The binder, a nanobody, covered a surface of the DUF2922 domain-containing protein from Domibacillus that takes in an exposed strand edge, the largely hydrophobic loop beside it and part of a helix. All structures and outcomes described here were computed, so they are plausible predictions that no experiment has checked.

Target sequence: MAKTLQLQFNTSEGGSASVTIDAPLEPVNAVTVQQAMDAIIASGVFISTTGSFISANKASLIDREVTEIL

Starting nanobody, numbered sequentially along the chain: QVQLQQSGGGLVQAGGSLRLSCAASGRISDNAIDGWFRQAPGKEREFVGGIGRIRGTATYADSVRGRFTISRDDAKATVYLQMNSLKPEDTAVYYCATFEYDRYGDSFTLKPIWGQGTQVTVSS

Computed backbone of the complex, before any changes:
């Protein structure tokens, strides 16, 4: 199963927002992830309902398994 | 479907320069982010630099800052990586990528489009 990388950011008006990448390139490295988050902030592309992204909050690699029962 | 076509790689002596090109085959969202990555033999793919389409501010990995420059020509739907003062350590396959996204409130899901890769070899 492909994993999901979820990046959480603090926003300028005191909120939070997330950017999610499906099937990220592995291995997921903390240094590379921090660089990507910094690039996302610098790009200015993402504007949340609570403003622009100002800092990285956390990053999580999510590994889900789904078994279809019905 | 949009595809990214890369060009401009090759063999160059240390201290030399190359410019890589990454041309999109169709329209990409104005909200997309363009990025450059590289992968040396036996190593993980690493971030080189990125640029947003709206605010055009580029960010670079420390190992290339001051030597590489990202620019964009919107009329040609092309992103460039200008590589100056090349070192043997810069030898790698270079990939461009464009990240479009879907938005649901304050959740953004990236949808990457990757180029095919371009070999850059820097001889000492």

In the starting design, the binder's CDR3 ran along the target strand, with Asp106, Phe108 and Leu110 hydrogen bonding backbone to backbone with target Ser18 and Thr20. The side chains of binder Phe108 and Leu110 rested on target Val19 and Phe46. CDR1 and CDR2 met the helix and the start of the loop, while the framework reached target Leu25, Pro27 and Gln35.

R53N, in CDR2, left predicted binding essentially unchanged. Neither the arginine nor the asparagine kept a steady contact with the target, which probably explains why the charge could be removed. Binder Ile33 lost its contact with target Ser43 at no evident cost. The starting design remained the best design so far.

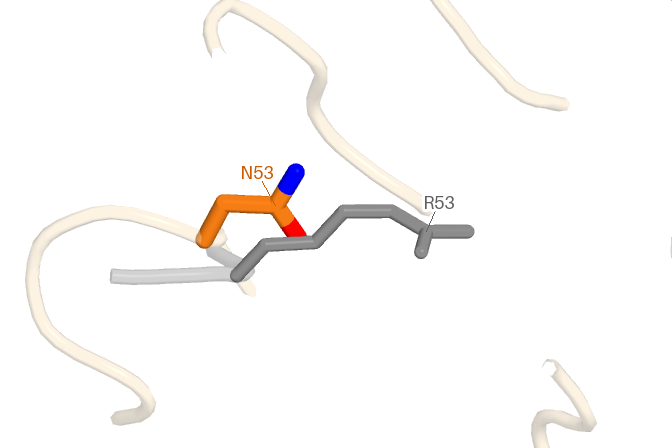
R53N, with the old side chain in gray and the new in orange; target residues, blue in close-ups, are too distant to be drawn here. In every panel, a dashed line is a polar contact in that particular model; the description keeps to bonds found in a majority of the models.

R103Y+F108T, both in CDR3, reduced predicted binding. Binder Arg103 had hydrogen bonded to the backbone of target Ile47, and Phe108 had lain against target Val19, Phe46 and Phe53. The variant could not be placed reliably on the target, and the loss could not be divided between the two mutations.

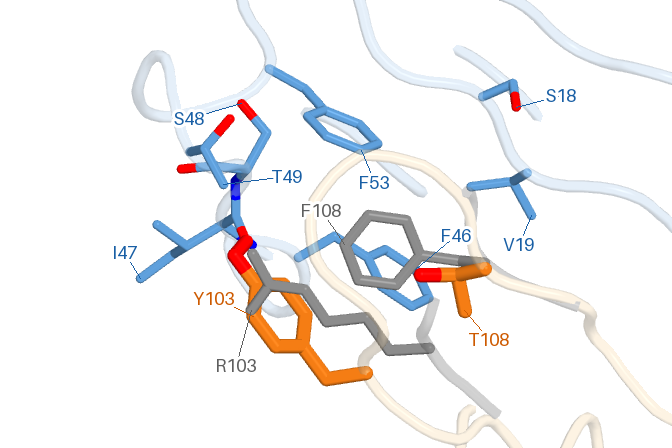
R103Y+F108T, with target Ser18, Val19, Phe46, Ile47 and Phe53.

With T109G, predicted affinity stayed about the same. Binder Thr109, in the paired stretch of CDR3, had only grazed target Thr20 and Asp22, and glycine still brushed Thr20. The threonine side chain apparently contributed little. Binder Ile33 again moved off target Ser43, and the mutation was not kept.

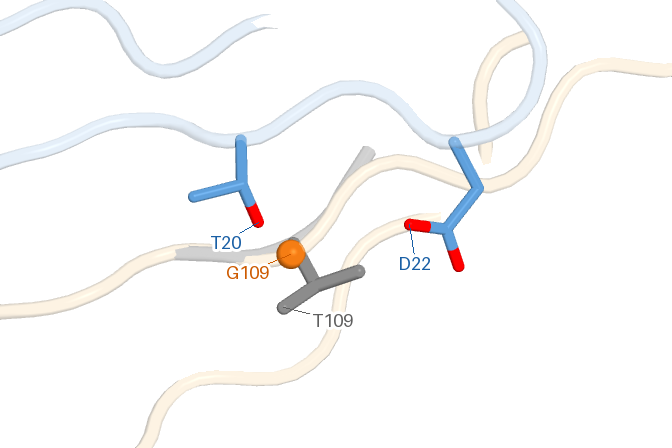
T109G beside target Thr20 and Asp22.

I33Q, in CDR1, decreased predicted affinity. The isoleucine had nestled against target Ser43, Val45 and Phe46, where the helix gives way to the loop, and the glutamine variant had no dependable pose. A polar amide is probably a poor partner for this mostly nonpolar patch.

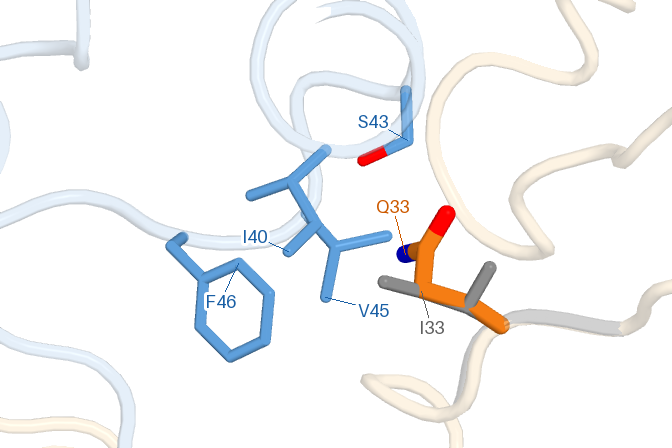
I33Q overlaid on the earlier pose, with target Ile40, Ser43, Val45 and Phe46.

F108S greatly reduced predicted binding. Serine could in principle make the same backbone bonds to target Ser18 and Thr20, but it is too small and polar to replace a ring lying on target Val19, Phe46 and Phe53. No convincing complex emerged, which suggests that the strand pairing needed support from side-chain packing.

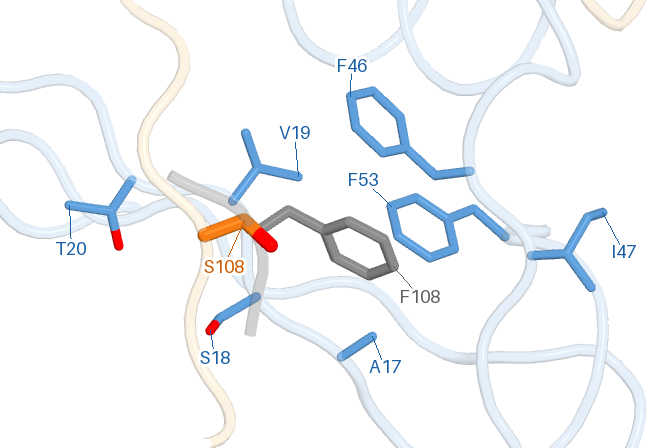
F108S overlaid on the earlier pose, with target Ser18, Val19, Thr20, Phe46 and Phe53.

For F108S+L110F, predicted affinity decreased relative to the starting design. The pair removed the ring at binder position 108 and added one at 110, where leucine had touched target Val19, Ile21 and Phe46. The pose was again uncertain, so a ring farther along CDR3 did not appear to be a full substitute.

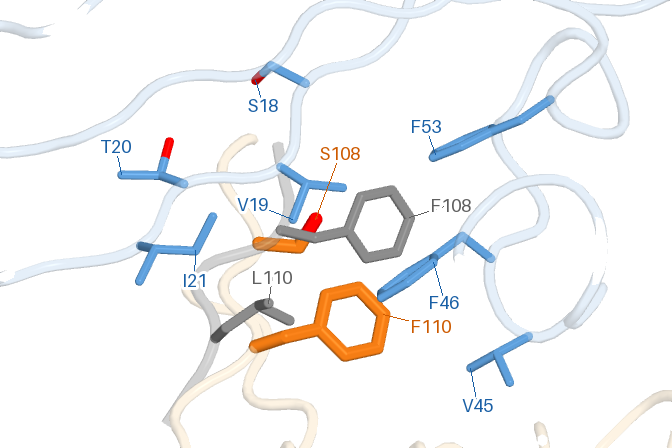
F108S+L110F overlaid on the earlier pose, with target Val19, Ile21, Val45, Phe46 and Phe53.

F108Y improved predicted binding. Tyrosine preserved the backbone bonds to target Ser18 and Thr20 and the packing against Val19 and Phe46. It gave up the contact with target Phe53 but gained a hydrogen bond to the backbone of target Ile47, presumably through its hydroxyl. This probably suited a site where nonpolar side chains lie next to an available backbone group.

CDR2 also settled differently. Binder Arg55 reached target Val45, Thr57 formed a backbone hydrogen bond with target Ser43, and Thr59 shifted from target Ala39 to Ala42. Binder Ile33 and Glu44 lost their contacts with target Ser43 and Pro27, respectively. This variant became the best design so far.

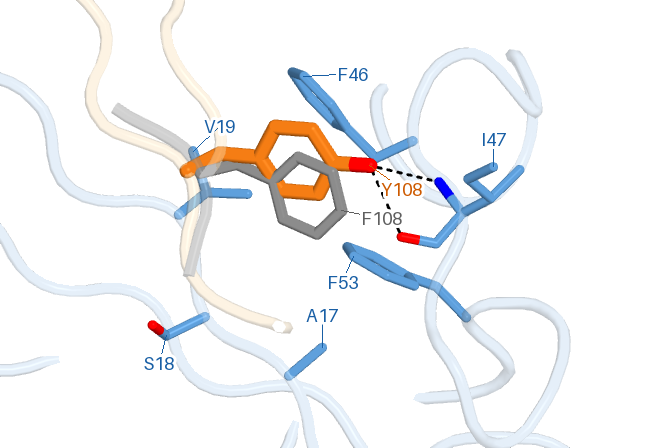
F108Y, with target Ser18, Val19, Phe46, Ile47 and Phe53.

Y108Q, made in that design, sharply decreased predicted affinity. Glutamine can form hydrogen bonds, but it lacks the broad, flat face that tyrosine had presented to target Val19 and Phe46. The variant found no reliable position on the target, suggesting that a polar tip was not enough without the ring.

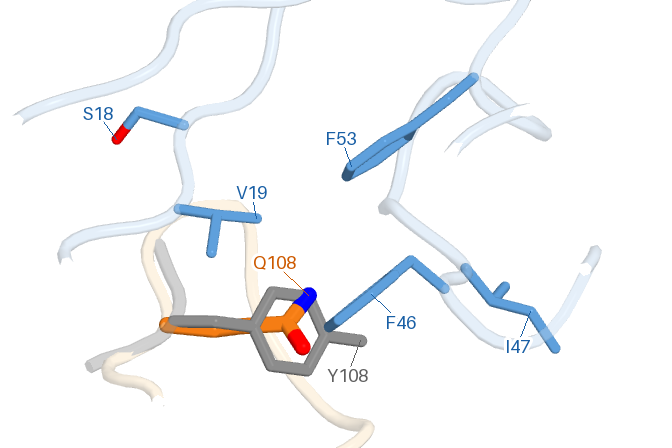
Y108Q, with target Ser18, Val19, Phe46, Ile47 and Phe53.

G56S, in CDR2, reduced predicted binding. The glycine had lightly touched target Ser43, Gly44 and Val45, whereas serine made no lasting contact. Its neighbors were affected too: binder Arg55 left target Val45, and binder Thr57 lost its backbone bond to target Ser43. Glycine may have allowed a loop shape or a close approach that serine hindered.

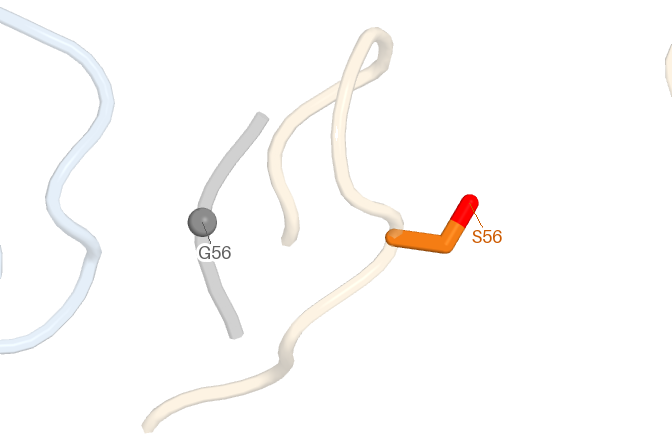
G56S, with the old binder overlaid on the new pose and no target residue near enough to draw.

With T109L, predicted affinity increased. Where threonine had only skimmed target Thr20 and Asp22, leucine packed against Thr20, although binder Tyr101 lost its contact with target Val45. Side chains alternate sides along a strand, so this one should point away from binder Tyr108 and Leu110. Since glycine had made no difference here, the gain probably came from added nonpolar contact on that other face. T109L joined F108Y in the best design so far.

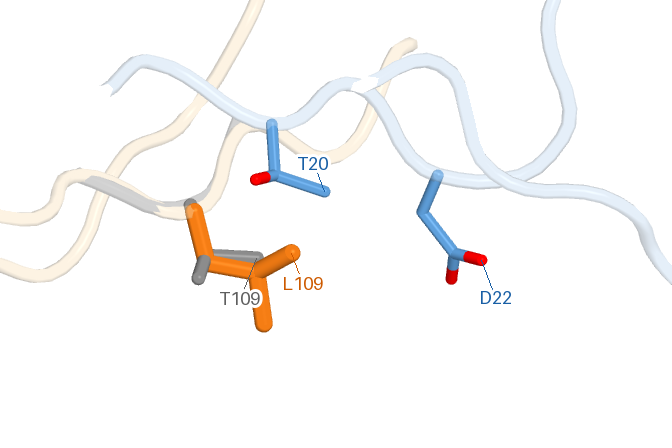
T109L beside target Thr20 and Asp22.

L109M+L110D caused a large decrease in predicted affinity, and the binder's placement became uncertain. Binder Leu109 had rested on target Thr20, while Leu110 had covered target Val19, Ile21 and Phe46 and paired with the backbone of Thr20 and Asp22. Burying a charged aspartate among those nonpolar side chains would probably be costly, but its effect was not separated from that of the methionine.

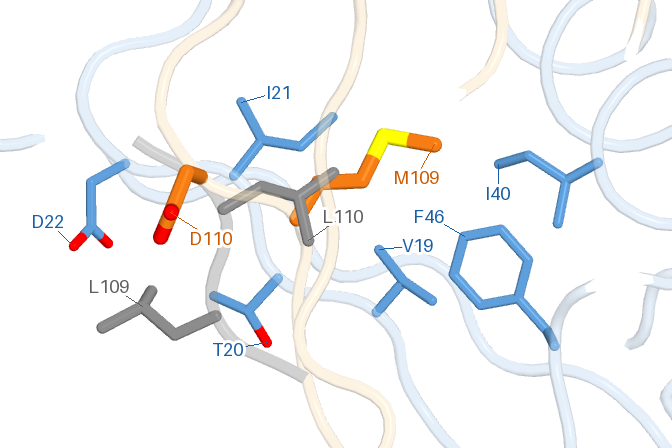
L109M+L110D, with target Val19, Thr20, Ile21, Asp22 and Phe46.

R103Y on its own strongly reduced predicted binding. In the best design so far, binder Arg103 lay against target Ile47. Tyrosine held no steady contact there, and binder Arg55 also came off target Val45. The long, flexible arginine may have reached the target loop in a way a rigid ring could not, though the contacts only partly explain so large a loss.

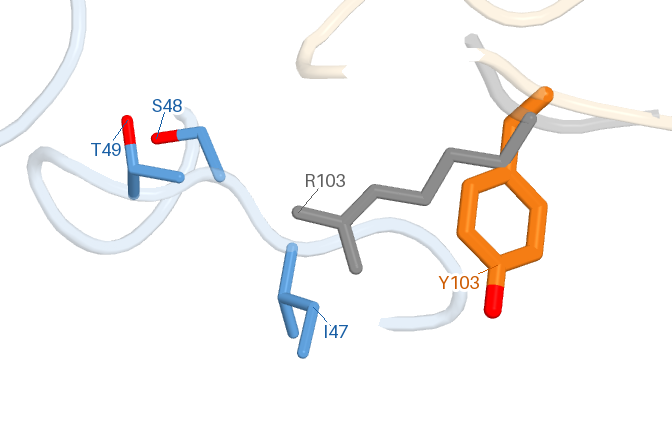
R103Y near target Ile47, Ser48 and Thr49.

After L110V, predicted binding was reduced. Valine retained the backbone bonds to target Thr20 and Asp22 and the contact with Ile21, but it no longer reached target Val19 or Phe46. Binder Phe47 also lost target Ala39, and binder Arg55 lost target Val45 and Ile47. As both side chains are hydrophobic, the extra length of leucine seems to have mattered.

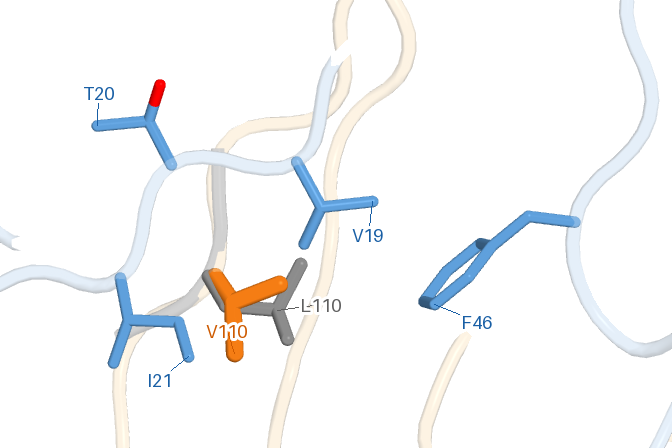
L110V, with target Val19, Thr20, Ile21 and Phe46.

Y108I decreased predicted affinity by a wide margin. Isoleucine still paired with target Ser18 and Thr20 and touched Val19 and Phe46, but it lost the hydrogen bond to the backbone of target Ile47. Binder Arg103 picked up a bond to that backbone, while Arg55 lost target Val45 and Ile47, and Thr57 lost its bond to target Ser43. The missing hydroxyl is unlikely to be the whole explanation, because phenylalanine also lacks it and had trailed tyrosine by less. The flat aromatic shape probably counted as well.

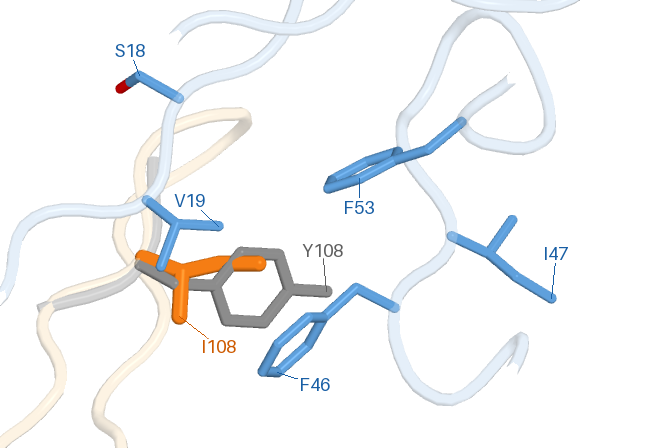
Y108I, with target Ser18, Val19, Phe46, Ile47 and Phe53.

With R103Y+D106G, predicted binding was much reduced, and no trustworthy pose remained. Binder Arg103 had touched target Ile47. Binder Asp106 had paired with target Ser18, lain against Ala17, Ser48 and Thr49, and hydrogen bonded to both the backbone and side chain of Thr49. Glycine would remove those side-chain interactions and might loosen CDR3. However, R103Y alone had already caused a large loss, so the cost of D106G remained unknown.

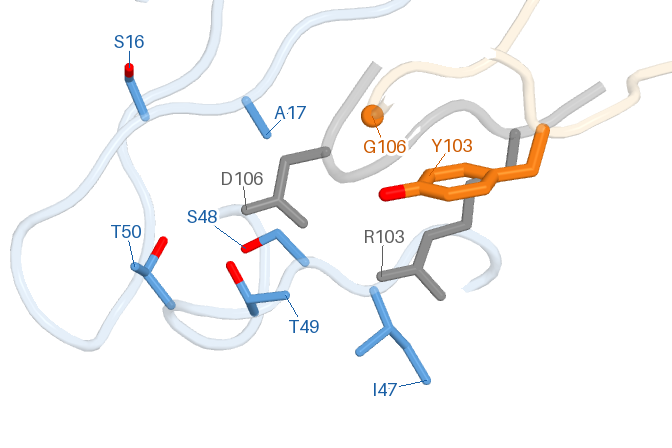
R103Y+D106G, with target Ala17, Ile47, Ser48 and Thr49.

T57Y+Y108T decreased predicted affinity steeply and left the complex poorly defined. Binder Thr57 had bonded through its backbone to target Ser43, and a bulky tyrosine might have disturbed that approach. Threonine at binder position 108 offered neither a ring for target Val19 and Phe46 nor the reach to Ile47. That fits the other results at 108, although either mutation could have contributed.

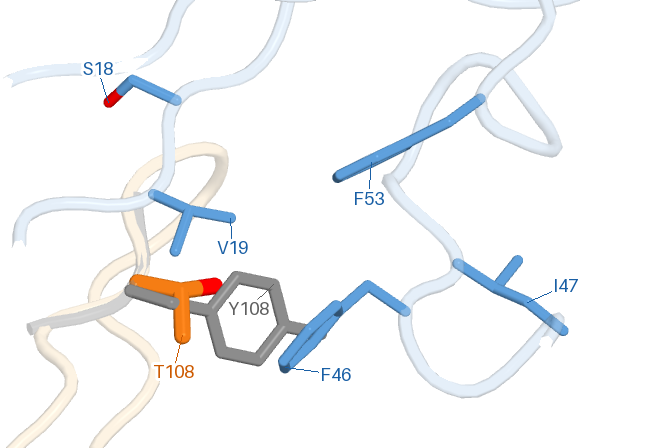
Y108T from the T57Y+Y108T variant, with target Val19, Phe46, Ile47 and Phe53.

Y101W+K111R, both in CDR3, improved predicted binding. Tryptophan lay against target Phe46 as tyrosine had, and arginine, like lysine, made only glancing contact with target Asp22. The larger ring may have covered the phenylalanine more fully, but the unchanged contacts do not explain the gain or show which mutation supplied it. Both were carried into the best design so far.

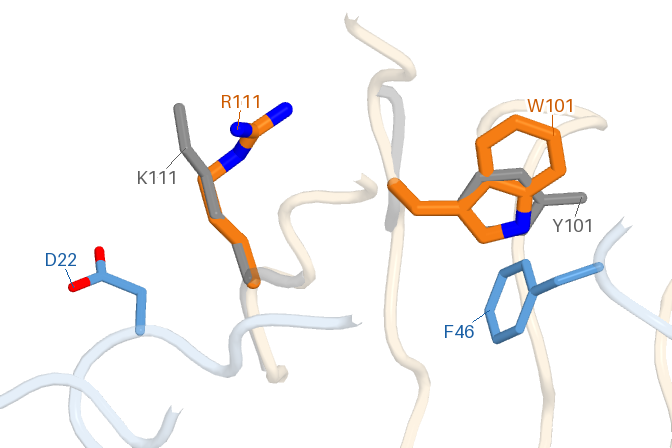
Y101W+K111R, with target Asp22 and Phe46.

Y108R greatly reduced predicted binding. The binder adopted a different pose in which arginine had no stable contact with the target. This position thus lost its pairing with target Ser18 and Thr20, its packing against Val19 and Phe46, and its bond to Ile47. A flexible, charged side chain was probably too costly to bury in this nonpolar site.

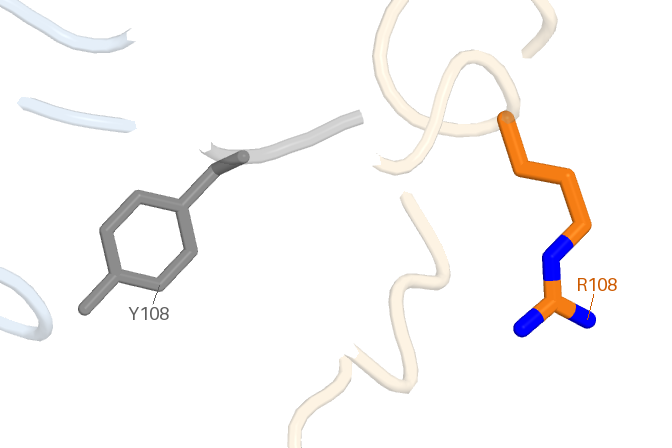
Y108R, with the old binder overlaid on the new pose and no target residue near enough to draw.

The best design overall carried Y101W+F108Y+T109L+K111R. Its predicted binding was greatly improved over the start, and its interface was modelled with confidence.

Final nanobody sequence: QVQLQQSGGGLVQAGGSLRLSCAASGRISDNAIDGWFRQAPGKEREFVGGIGRIRGTATYADSVRGRFTISRDDAKATVYLQMNSLKPEDTAVYYCATFEWDRYGDSYLLRPIWGQGTQVTVSS

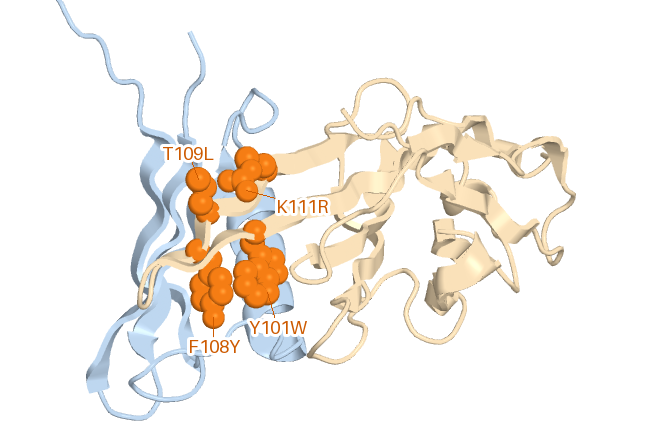
The whole final complex, with the target in pale blue, the binder in pale orange and the side chains that differ from the start as orange spheres.

Taken together, the predictions favored a CDR3 that paired its backbone with target Ser18, Thr20 and Asp22 while covering target Val19, Ile21 and Phe46. Binder position 108 did best with tyrosine, which combined aromatic packing with a hydrogen bond to the backbone of target Ile47. Leucine was favored at 110, where it spanned the nonpolar patch, and at 109, where it lay on target Thr20. Binder Trp101 and Arg111 were supported only as a pair, and Asp106 made polar contacts with target Thr49 but was never changed alone.

Around that core, the predictions favored keeping the binder's nonpolar Ile33 against target Val45 and Phe46, and Gly56 where CDR2 approached the end of the helix. Binder Arg103 was preferred to tyrosine, even though it had no steady contact in the final model. The changes to avoid in the binder were small, polar nonaromatic, branched or charged residues at 108, a shorter or probably an acidic side chain at 110, glutamine at 33 and serine at 56.